# Mutating a nanobody against RNA polymerase subunit Rpo11

The starting design is a nanobody that sits against helices, strands and loops of its target, DNA-directed RNA polymerase subunit Rpo11.

Target sequence: MPVRLLANDGVELKLRIVGEGTSTLQLFRSRLNDHPDVEYANFFIGHPDLDDPELYLRVKKGKNASKVMSELCDSIIGDFSALKI

Starting binder: EVQLVESGGGLVKPGGSLRLSCAASGFTSIVLYMAWFRQAPGKEREFVSAINLVDVTRYADSVKGRFTISRDNAKNSLYLQMNSLRAEDTAVYYCAAITVRSRGRSGLDAVNYWGQGTLVTVSS

Numbering is sequential along each chain and follows no antibody scheme. All structures and binding effects here are computed estimates, not measurements.

In the binder's CDR1 loop, Ile30 lies against target Val3, Ile17, Glu20, Thr24 and Phe28, while Leu32 and Tyr33 meet the target between Cys73 and Phe80. In CDR2, Leu53 and Val54 touch target Met69, and Asn52 and Arg58 make polar contacts. CDR3 places Ile98 against target Ile77 and Phe80.

Each trial mutates the best binder so far, called the baseline, and is compared with it.

## Trial 1: I30M+L53F

The prediction is that I30M+L53F leaves binding about unchanged. Binder Met30 keeps most of isoleucine's contacts but loses target Thr24. Binder Phe53 reaches target Leu15, while its neighbor Val54 loses target Leu13. These exchanges may offset each other, and the starting design remains the baseline.

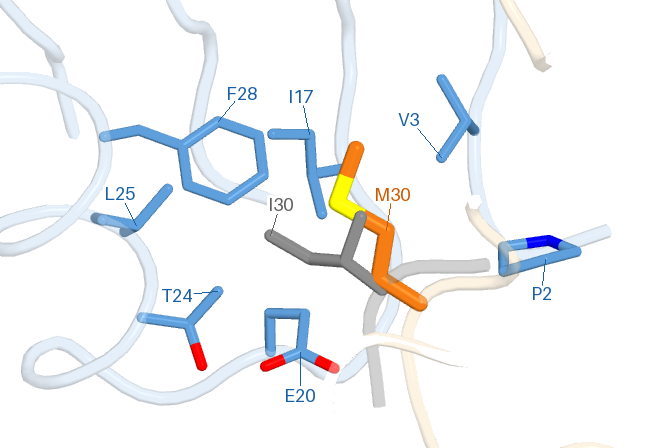
I30M among target Val3, Ile17, Glu20 and Phe28, with the old side chain gray, the new one orange and target residues blue. Only one of the repeated predictions is pictured each time, with dashes for its possible hydrogen bonds; some don't hold up in repeat predictions, and the text doesn't count them.

## Trial 2: I30M+D109S

Introducing I30M+D109S keeps predicted affinity about the same. Methionine again preserves the backbone hydrogen bond to target Glu20, and neither aspartate nor serine at binder position 109 touches the target steadily. Neither mutation is kept.

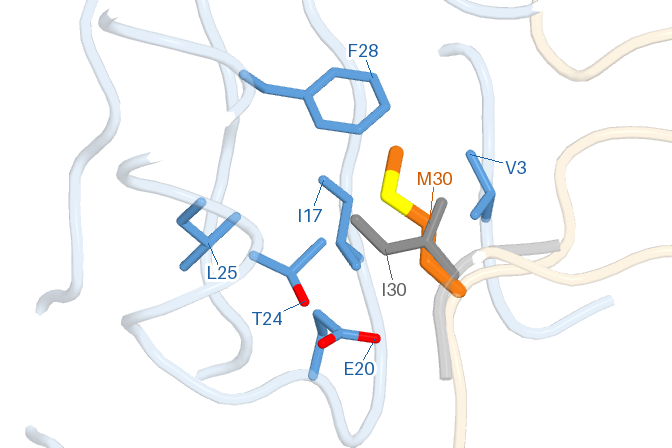
I30M beside target Ile17, Glu20, Thr24 and Phe28.

## Trial 3: S29G+R103S

Incorporating S29G+R103S is not expected to alter affinity much. Binder position 29 only grazes the target either way. Binder Ser103 removes a positive charge near target Arg31 but gives up most of the contact with target Ile76, possibly an even trade. The baseline stays.

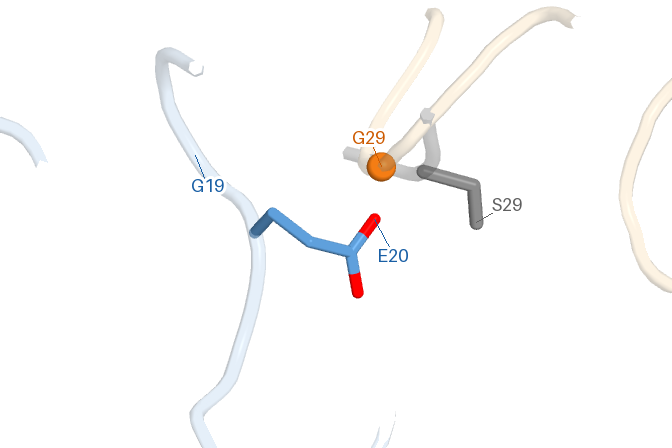
S29G beside target Gly19 and Glu20.

## Trial 4: V31K+N52T

The prediction is that V31K+N52T greatly weakens binding. In the baseline, Val31 touches target Pro2 and binder Asn52 hydrogen-bonds to target Ser70. The variant cannot be placed reliably and is dropped. Lysine may bring charge into nonpolar surroundings, or threonine may miss the hydrogen bond.

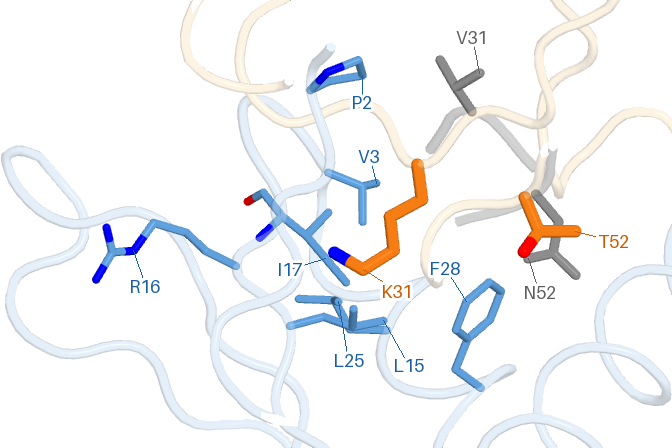
V31K+N52T laid onto the baseline's pose, near target Pro2, Val3, Leu15 and Phe28.

## Trial 5: S29L+I30D

Introducing S29L+I30D lowers predicted affinity, so the baseline stands. Binder Leu29 remains peripheral, but Asp30 loses isoleucine's packing and the backbone hydrogen bond to target Glu20, merely brushing target Thr24. A short, charged side chain probably suits this largely hydrophobic patch poorly.

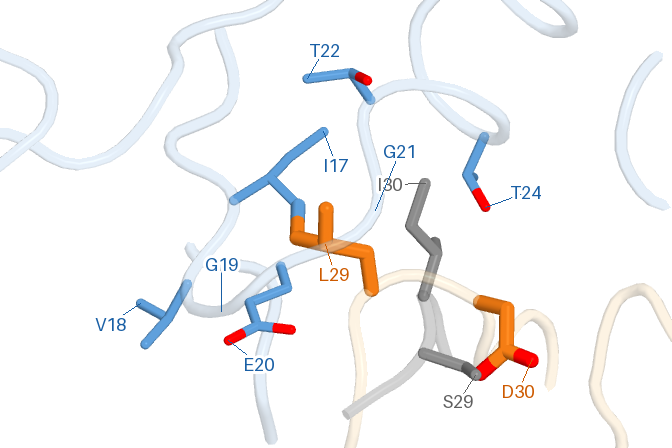
S29L+I30D near target Ile17, Gly19, Glu20 and Thr24.

## Trial 6: R58S+Y59N

Incorporating R58S+Y59N is expected to leave affinity much as it is. Binder position 58 loses its salt bridge to target Asp74, and position 59 has no steady contact before or after. The bridge thus appears dispensable here, perhaps because water competes for both charges. The baseline is unchanged.

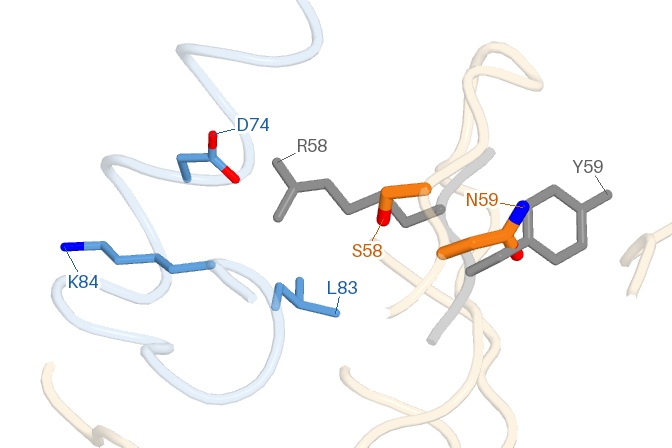
R58S+Y59N with target Asp74, Leu83 and Lys84.

## Trial 7: I30N+G107W

The prediction is that I30N+G107W weakens binding. Binder Asn30 retains contact only with target Glu20. Binder Trp107 reaches target Phe80, but contacts with target Leu83 and Ile76 are lost elsewhere. The pair is discarded, and together with trial 5 it suggests that position 30 disfavors polar side chains, charged or not.

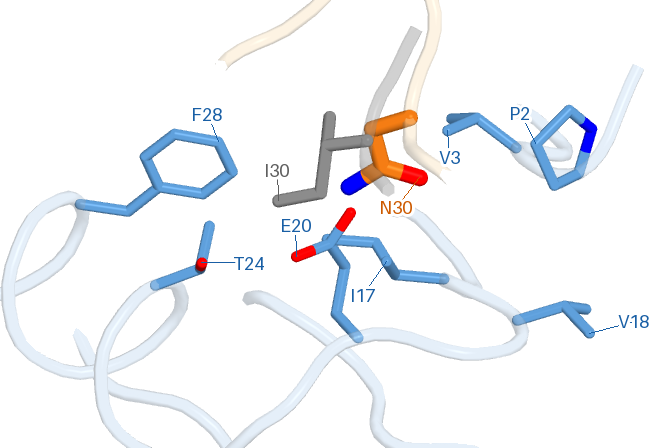
I30N among target Val3, Ile17, Glu20 and Phe28.

## Trial 8: L32F+Y33V

Introducing L32F+Y33V sharply lowers predicted affinity, and the baseline stays. With no dependable pose, explanations are tentative. Valine cannot reproduce binder Tyr33's side-chain hydrogen bond to target Asp74 and has less reach toward target Ile77 and Phe80. Phenylalanine may also fit differently where binder Leu32 meets target Cys73 and Ile76.

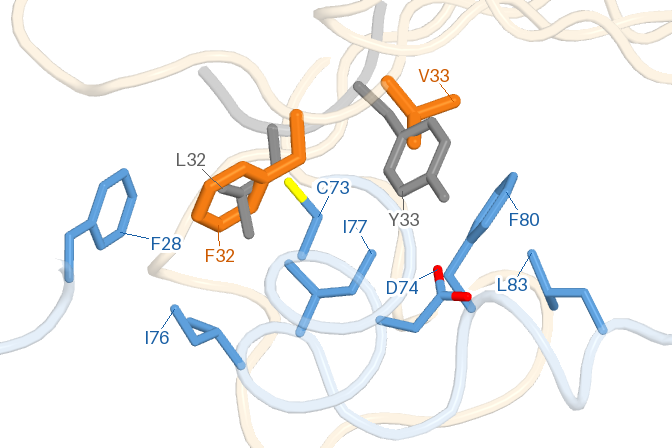
L32F+Y33V near target Cys73, Asp74, Ile76, Ile77 and Phe80.

## Trial 9: L53F+R58K

Incorporating L53F+R58K is predicted to boost affinity. Binder Phe53 adds target Leu15 to its contacts with Val3, Met69 and Cys73, plausibly filling this hydrophobic site more fully. Binder Lys58 keeps the salt bridge to target Asp74 and also lies against target Phe80. L53F brings no net gain in trial 1, so the credit belongs to the pair, which enters the baseline.

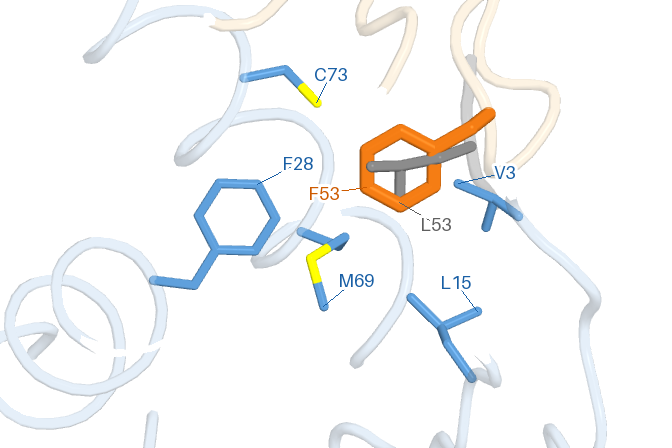
L53F among target Val3, Leu15, Met69 and Cys73.

## Trial 10: L32I+F53L

The prediction is that L32I+F53L weakens binding. Binder Ile32 gains target Ile77, but leucine at binder position 53 loses target Val3 and Leu15. Removing the ring is a plausible cause, though isoleucine's different branching may contribute. Neither mutation is kept.

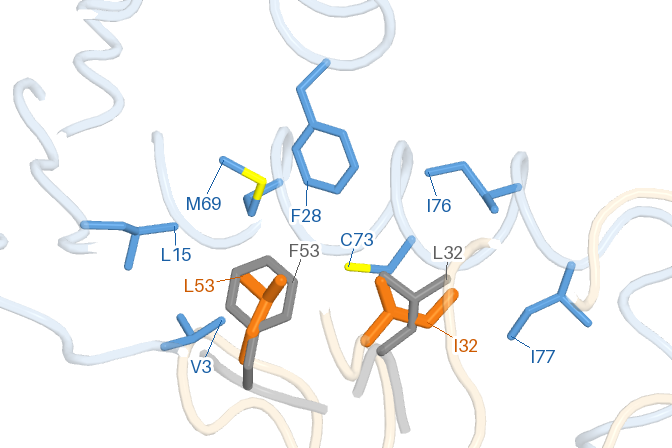
L32I+F53L with target Val3, Leu15, Cys73 and Ile77.

## Trial 11: V56I+V100L

Introducing V56I+V100L keeps modelled affinity roughly level. Binder Ile56 touches target Ser70 as valine does, and binder Leu100 extends from target Thr24 to Phe28 and Ile76. Losses elsewhere, including binder Gly104's backbone hydrogen bond to target Ile76, may cancel the added packing. The baseline holds.

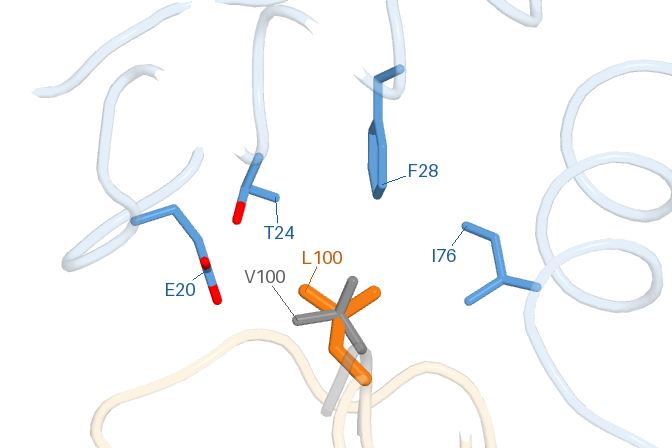
V100L beside target Thr24, Phe28 and Ile76.

## Trial 12: I30M+L32Y

Incorporating I30M+L32Y is expected to boost affinity. Binder Met30 keeps isoleucine's partners, while Tyr32 adds target Phe28 and Ile77 to Cys73 and Ile76. The broad ring, spanning two target helices, is the likelier contributor because earlier pairs containing I30M are neutral, but it is not tested alone. Both mutations join the baseline.

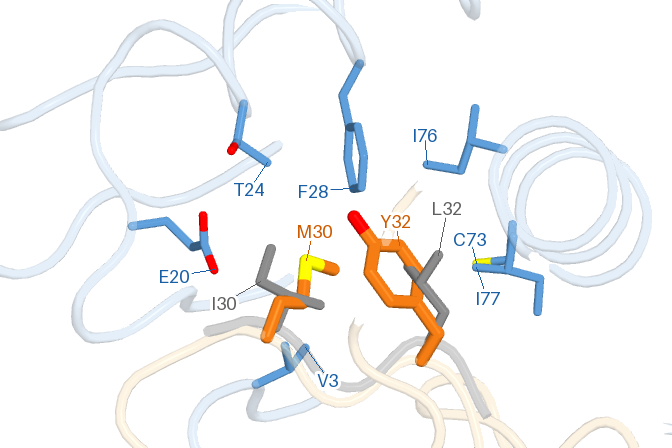
I30M+L32Y with target Glu20, Phe28, Cys73, Ile76 and Ile77.

## Trial 13: Y32L+F53L

The prediction is that Y32L+F53L weakens binding. Binder Leu32 loses target Phe28 and Ile77, whereas binder Leu53 this time keeps all of phenylalanine's partners. Binder Val56 also loses target Ser66 and Ser70. The result suggests that the rings together fit better than leucines, and the baseline retains them.

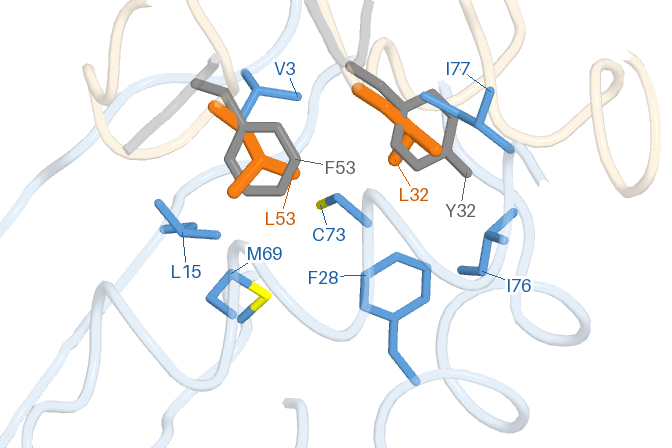
Y32L+F53L with target Leu15, Phe28, Cys73 and Ile77.

## Trial 14: R103A+D109S

Introducing R103A+D109S raises predicted affinity. Binder Arg103 rests against target Ser75 in the baseline, whereas alanine only skims target Ile76, Ile77 and Gly78. Binder position 109 still makes no steady contact. The contacts do not explain the gain, though removing the charges might change how CDR3 settles. Both mutations are carried forward.

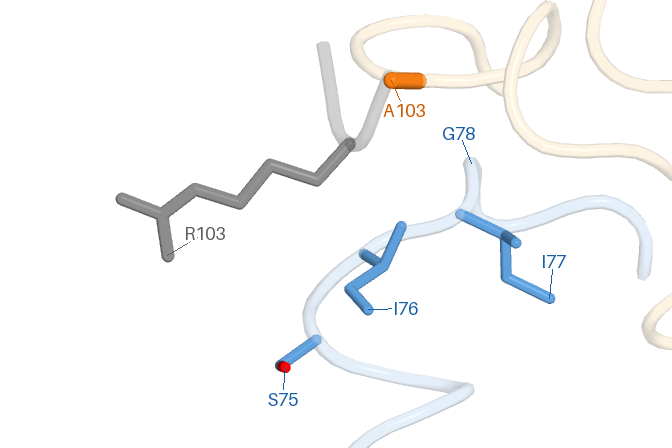
R103A near target Ser75, Ile76, Ile77 and Gly78.

## Trial 15: Y33F+I98P

Incorporating Y33F+I98P is predicted to reduce affinity greatly. Both original residues lie against target Ile77 and Phe80, and the variant has no reliable placement. Phenylalanine lacks the hydroxyl for bonding to target Asp74, while proline may distort the binder's backbone. Either could be responsible, and both are rejected.

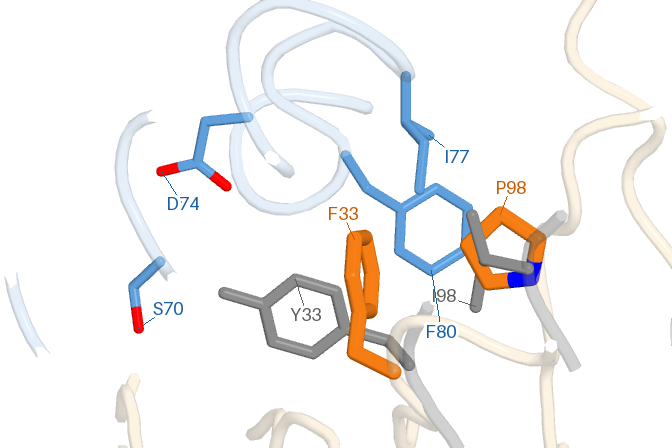
Y33F+I98P near target Asp74, Ile77 and Phe80.

## Trial 16: M30I+Y32L

The prediction is that M30I+Y32L greatly weakens binding. Binder Ile30 keeps methionine's contacts, but Leu32 loses target Phe28. The pose shifts, breaking framework contacts with target Phe80 and Ser81 and a backbone hydrogen bond to target Gly78. This suggests that binder Tyr32, perhaps with Met30, helps orient the nanobody. Both remain in the baseline.

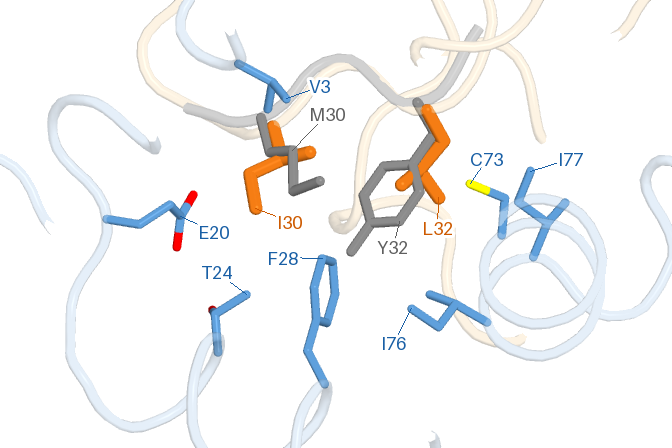
M30I+Y32L with target Val3, Phe28, Cys73 and Ile77.

## Trial 17: I98M+G107A

Introducing I98M+G107A sharply lowers predicted affinity. Both new side chains reach target Leu83, but binder position 107 loses its backbone hydrogen bond to target Asp79, and binder Phe37 and Ala50 lose target Phe80. Alanine may restrict a conformation open to glycine, or methionine may disturb the packing. The baseline stays.

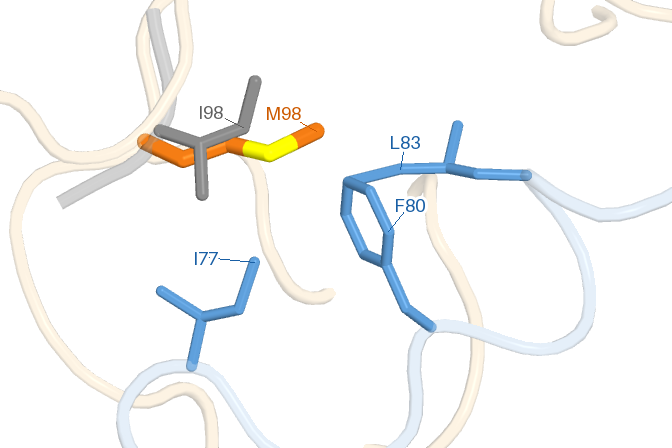
I98M beside target Ile77, Phe80 and Leu83.

## The final design: I30M+L32Y+L53F+R58K+R103A+D109S

The best design is the baseline from trial 14, which is predicted to bind far better than the starting nanobody.

Final binder: EVQLVESGGGLVKPGGSLRLSCAASGFTSMVYYMAWFRQAPGKEREFVSAINFVDVTKYADSVKGRFTISRDNAKNSLYLQMNSLRAEDTAVYYCAAITVRSAGRSGLSAVNYWGQGTLVTVSS

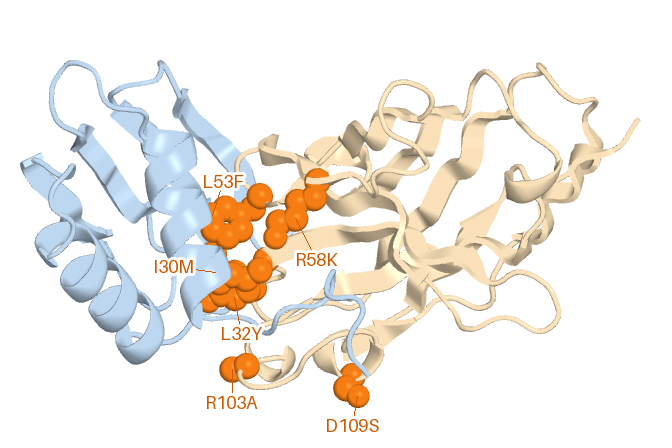
The final complex, with the target pale blue, the binder pale orange and side chains that differ from the start as orange spheres.

## What Rpo11 wants from a binder

The predictions favor hydrophobic coverage of the target surface around Val3, Phe28, Met69 and Cys73. At binder position 30, that means methionine or isoleucine. At positions 32 and 53, they favor tyrosine and phenylalanine, whose rings reach target Phe28 and Leu15 respectively.

They also favor keeping binder Tyr33 and Ile98 against target Ile77 and Phe80, along with the hydrogen bonds from binder Tyr33, Asn52 and Gly107 to target Asp74, Ser70 and Asp79. Lysine suits binder position 58, and small, uncharged residues suit positions 103 and 109 together.

The changes to avoid appear to be polar residues at binder position 30, lysine at 31, loss of the aromatic rings, and added bulk that disrupts contacts around target Phe80. Because every trial pairs two mutations, these preferences for single positions remain inferences.